The target was the type II toxin-antitoxin system HicB family antitoxin from Blautia producta.

Target sequence: MENIYVVIDILSNEEEIYSLDRQITLRGVFSSLENAKNALESLVDAALEKYSDAGHFSVAEPGREGVVYQEIYGYEMFHGDISIYSIPLDKITDFLVEHALYIE

Starting binder: GMEKINEIAAILRKYAGDNEDYAEMIIARLPYLSDESINILLSASRHLEANFDSMPKKKIEHFFKGVYMYVQ

Folding the sequences together gives this model.
Amino acid sequence: MENIYVVIDILSNEEEIYSLDRQITLRGVFSSLENAKNALESLVDAALEKYSDAGHFSVAEPGREGVVYQEIYGYEMFHGDISIYSIPLDKITDFLVEHALYIE
Amino acid sequence: GMEKINEIAAILRKYAGDNEDYAEMIIARLPYLSDESINILLSASRHLEANFDSMPKKKIEHFFKGVYMYVQ
């Protein structure tokens, strides 16, 4: 096995645009992309289950380095970015998971 | 540019069905989005088109609601 698949979930509150109050959660490490996708979908479904004004969509070609699958989801004032990183085992990487936002 | 916005709009209108109000609200926001957000929505729209025939109605509704919340 040469790569592992890491699910990282970034959840933020849209009312806090000047805050660094983002929850970055390692949701799991998987031996296959299929297992990581199934876990990701289950996590999103569980997060949205009880909210009528909620939604999510898949991004087939994410623009971030290392990311092979991504969903963007939202409920209430929260929005989330949950991504699968393909990471070579036993190798150093420098994939950027989060960056500072310019606030206008 | 405008070519990407036009493609997104065309896909959203084609597959909106019962979600037409959400589709038009999303389309109205497209000219104000960053290039990065437009690229994300183009990828998402193409994914909707490719998978529409296999998607349950609830997942299609979640798509339009989710994109609407994203462009707010």

None of these binders was made or assayed, so every structure and outcome here is a computed prediction.

## Mutant 1: S43Q

We began on the binder's third helix, where S43 hydrogen-bonded to the backbone of target A60 and E61. For S43Q, predicted affinity stayed about level. Glutamine only grazed target V59 and E61, so the serine's bonds seemed dispensable. The starting binder remained our template, the best design so far.

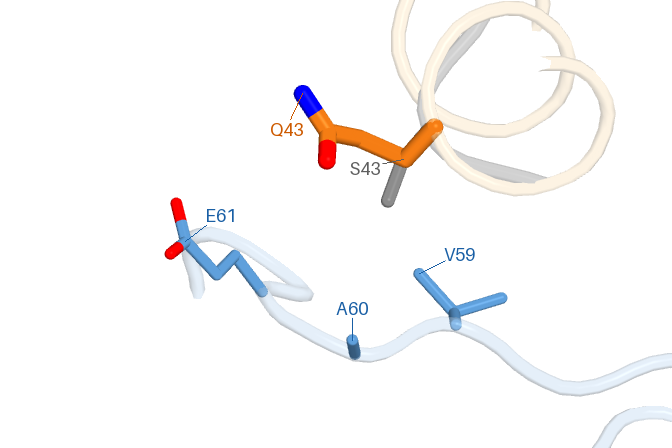
S43Q beside target V59, A60 and E61, with the old side chain gray, the new one orange and target residues blue. The close-ups each come from a single predicted structure, whose polar contacts are dashed; a bond that most other predictions lack is treated as absent in the text.

## Mutant 2: A44S

Next door, A44 rested against target F57. With A44S, computed affinity held, and the template stood. Serine kept that contact and hydrogen-bonded to the backbone of target S58, while binder M69 lost touch with target A54, perhaps offsetting the gain.

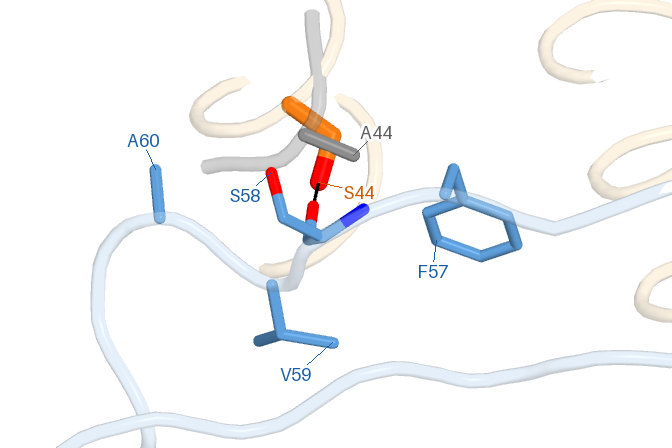
A44S with target F57, S58, V59 and A60.

## Mutant 3: F63R

On the fourth helix, F63 also leaned on target F57. F63R left the binder predicted to bind less tightly. No reliable pose emerged, but a charged side chain was probably a poor partner for that nonpolar ring.

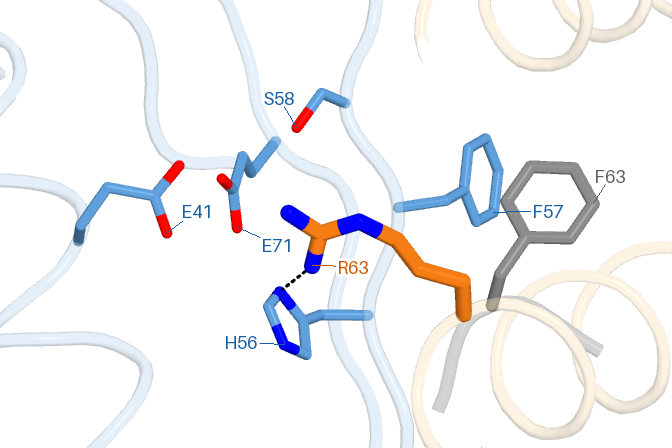
F63R with target E41, H56, F57, S58 and E71.

## Mutant 4: A44I, F63I, G66N

Binder A44 and F63 both met target F57, while G66 just brushed target G55, H56 and F57. Together, A44I, F63I and G66N weakened predicted affinity sharply, and the complex could not be modelled with confidence. Enlarging two small residues may have crowded F57, though no single mutation could be blamed.

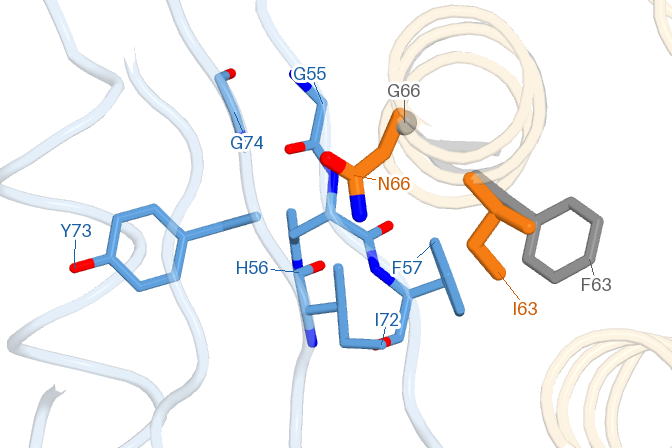
G66N and F63I, laid onto the template's pose, near target G55, H56, F57 and I72.

## Mutant 5: F63Y

We returned to binder F63 and its contact with target F57. After F63Y, modelled affinity was essentially unchanged, so the template stayed. Tyrosine still lay against F57, suggesting that an aromatic ring suited this position, with or without a hydroxyl.

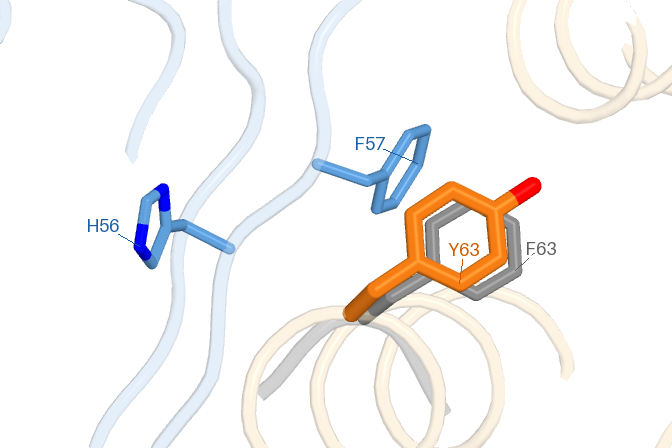
F63Y with target H56 and F57.

## Mutant 6: M69F

Further along the fourth helix, M69 nestled against target A54, G74 and Y75. M69F made the binder a weaker partner in the prediction, with an uncertain pose. Flexible methionine may have followed this surface in a way a rigid ring could not.

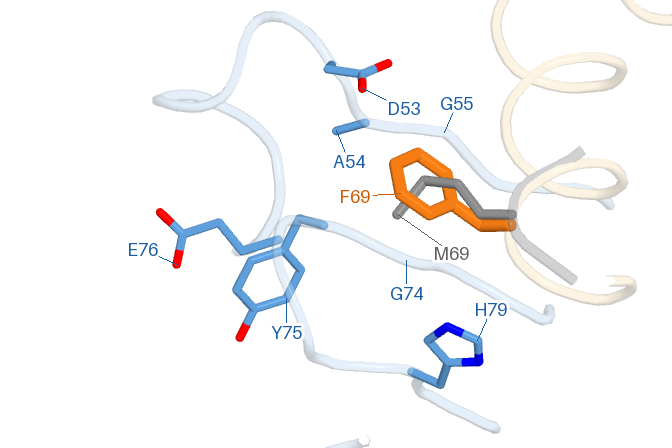
M69F with target D53, A54, G74 and Y75.

## Mutant 7: K59E

Binder K59, also on the fourth helix, formed a salt bridge with target D45 and a hydrogen bond with target H56. K59E lowered predicted affinity. We had no dependable pose to inspect, but reversing the charge likely turned attraction to an acidic patch into repulsion.

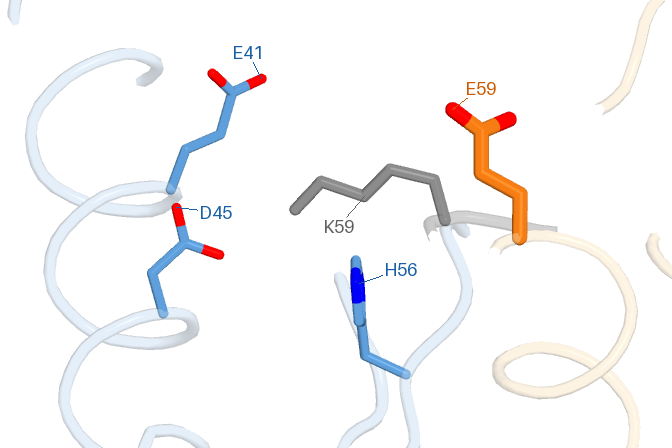
K59E with target E41, D45 and H56.

## Mutant 8: H62Y

Binder H62 lay against target G55 and H56, and its backbone hydrogen-bonded to that of H56. With H62Y, expected affinity hardly moved, and we kept the template. Tyrosine preserved all this and also reached target A54. The backbone bond needed no particular side chain, which may explain the tolerance.

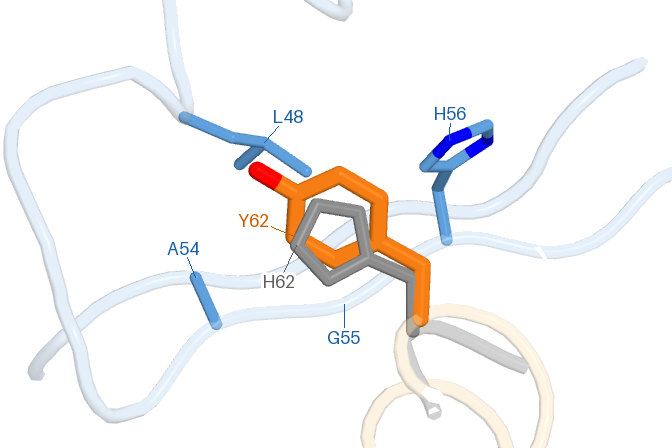
H62Y with target L48, A54, G55 and H56.

## Mutant 9: L41M

Back on the third helix, L41 was another neighbor of target F57. L41M left the binder predicted to bind about as tightly, so it was not adopted. Methionine apparently supplied equivalent nonpolar contact with F57, although binder M69 slipped away from target A54.

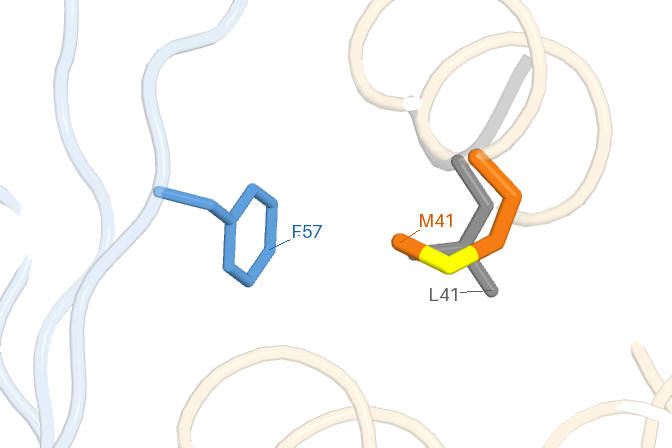
L41M with target F57.

## Mutant 10: S43Q, H47Y, H62L

In the template, S43 bonded to the backbone of target A60 and E61, H47 touched target S58, and H62 sat on target G55 and H56. The combination of S43Q, H47Y and H62L improved predicted affinity and became the new template.

Q43 now lay along target V59, A60 and E61, bonding backbone to backbone with A60 and also to the backbone of E61. Y47 spanned target S58 and A60, while L62 kept the histidine's contacts. Binder I40 replaced L41 against target F57. The third helix had plausibly settled more snugly, but S43Q alone had been neutral, and neither other mutation was tried alone.

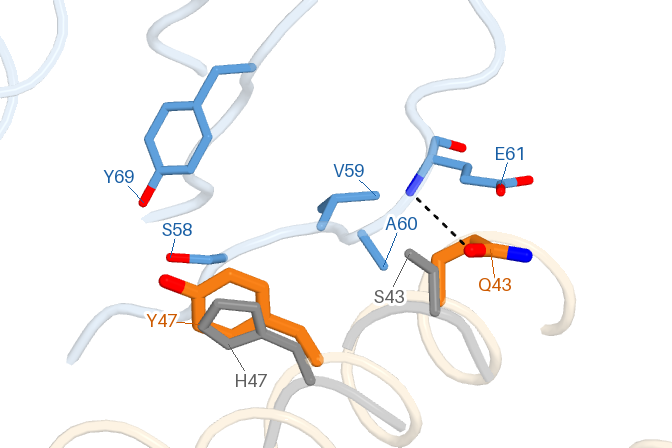
S43Q and H47Y with target S58, V59, A60 and E61.

## Mutant 11: V67L

On the fourth helix, V67 was in contact with target F57. As a result of V67L, computed affinity rose, and we carried it forward. Leucine still met F57; binder Y47 picked up target V59, and Q43 stopped packing against target A60. Leucine's longer reach and greater helix preference may have helped, though the contacts did not settle why.

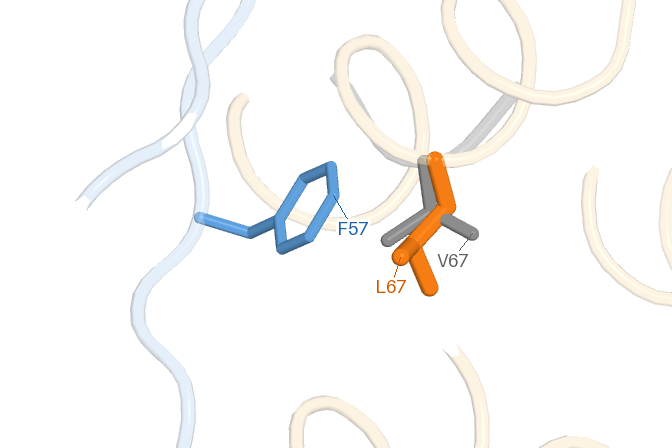
V67L with target F57.

## Mutant 12: Q43W, M69Y, Y70V

Binder Q43 ran along target V59 to E61, M69 covered target A54, G74 and Y75, and Y70 touched target F57 and I72. With Q43W, M69Y and Y70V, the binder was predicted to bind far less tightly, and its placement was unreliable. The ring at 69 recalled M69F, but added bulk at 43 or lost packing at 70 could also have contributed.

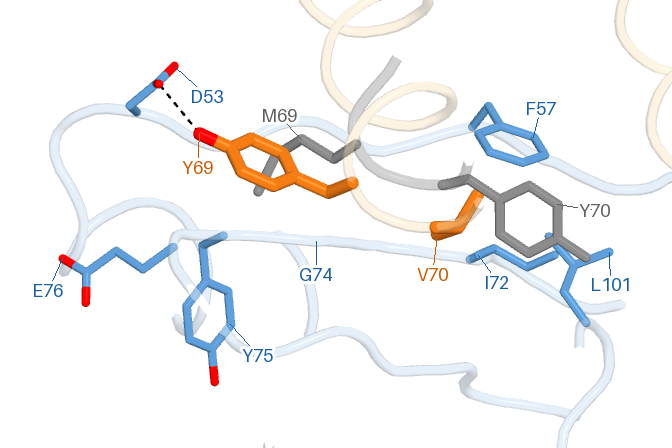
M69Y and Y70V with target F57, I72, G74 and Y75.

## Mutant 13: Q43N, R46Q, Y70Q

Binder Q43 and Y70 had those same partners, while R46, on the third helix, only skimmed target A60. Q43N, R46Q and Y70Q cut predicted affinity steeply, leaving no trustworthy pose. Shortening residue 43 or removing the ring at 70 may have cost packing, but we could not separate the effects.

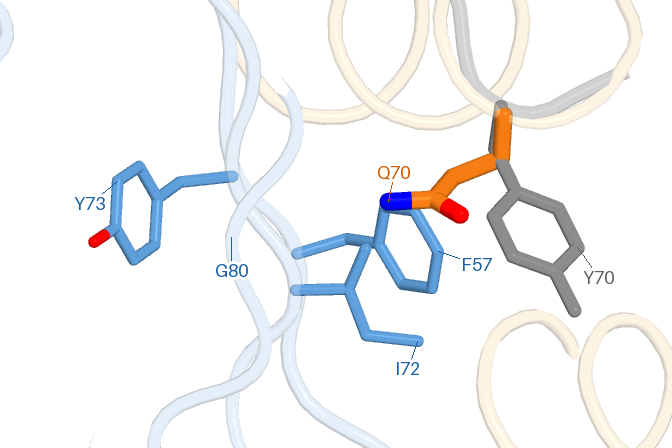
Y70Q, laid onto the template's pose, near target F57, I72, Y73 and G80.

## Mutant 14: K59R

In the current template, K59 made only glancing contact with target D45 and H56. With K59R, modelled affinity increased, giving us a new template. Arginine formed salt bridges with target E41 and E71 and rested on target H56. Its longer reach and broad charged tip probably let it engage acids that lysine had missed.

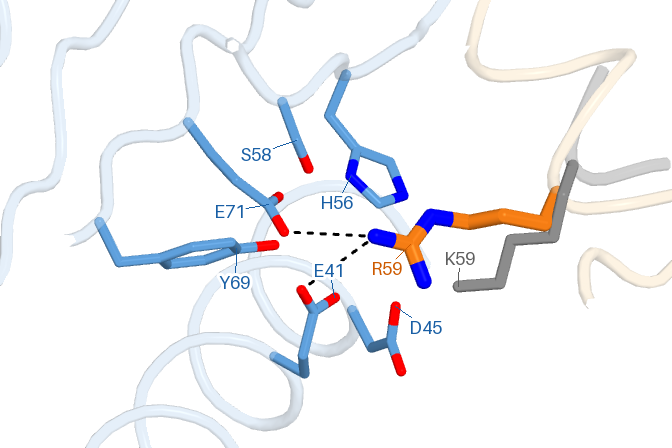
K59R with target E41, D45, H56 and E71.

## Mutant 15: R59T, L62A, M69Q

Binder R59 held those salt bridges, L62 lay on target G55 and H56, and M69 touched target D53, A54, G74 and Y75. R59T, L62A and M69Q left predicted binding much weaker, with no convincing arrangement of the complex. Losing the positive charge and nonpolar surface together was a plausible cause, though each mutation's share was unknown.

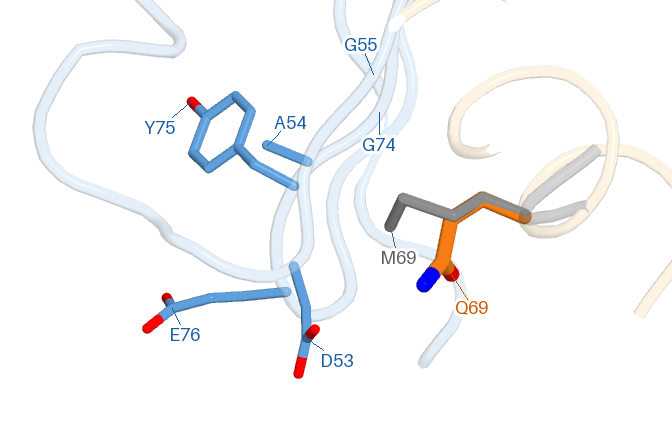
M69Q, laid onto the template's pose, near target D53, A54, G74 and Y75.

## Mutant 16: I40L

On the third helix, I40 sat against target F57. I40L left predicted affinity about where it was, and the template stood. Leucine kept F57 and added target V59, while binder Y70 lost target I72, perhaps an even trade.

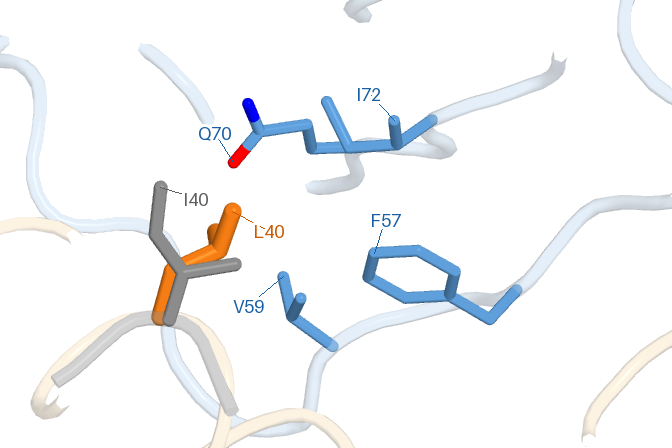
I40L with target F57, V59, Q70 and I72.

## The best design

That left mutant 14 as the best design, carrying S43Q, H47Y, K59R, H62L and V67L. It was predicted to bind far better than the starting binder, with a confidently modelled interface.

Final binder: GMEKINEIAAILRKYAGDNEDYAEMIIARLPYLSDESINILLQASRYLEANFDSMPKKRIELFFKGLYMYVQ

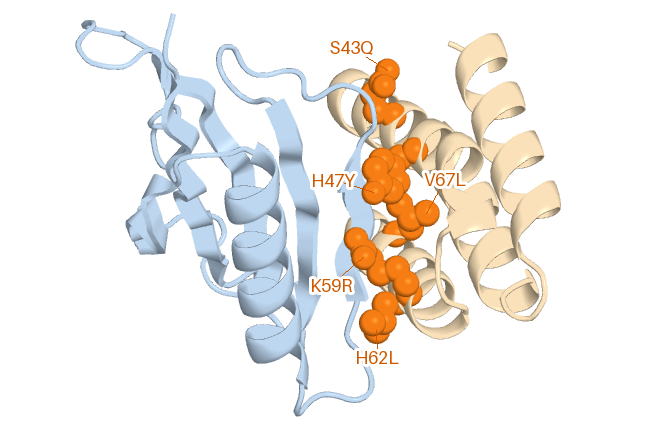
The whole final complex, with the target pale blue, the binder pale orange and side chains that differ from the start as orange spheres.

So what did this target want? The predictions favored a nonpolar cradle around its F57, built from binder I40, A44, F63, L67 and Y70. Leucine served equally at 40, serine at 44 and tyrosine at 63, while leucine outdid valine at 67.

Around that core, they favored arginine at 59, facing target E41 and E71, and flexible methionine at 69, against target G74 and Y75. Q43, Y47 and L62, favored as a set, followed the target's stretch from G55 to E61, with backbone hydrogen bonds at 43 and 62. Binder K65 added a bond to the backbone of target S52.

The predictions argued against an acid at 59, arginine at 63 and phenylalanine at 69. Enlarging 44 or 66 and removing the ring at 70 also looked risky, though that evidence came only from combined mutations.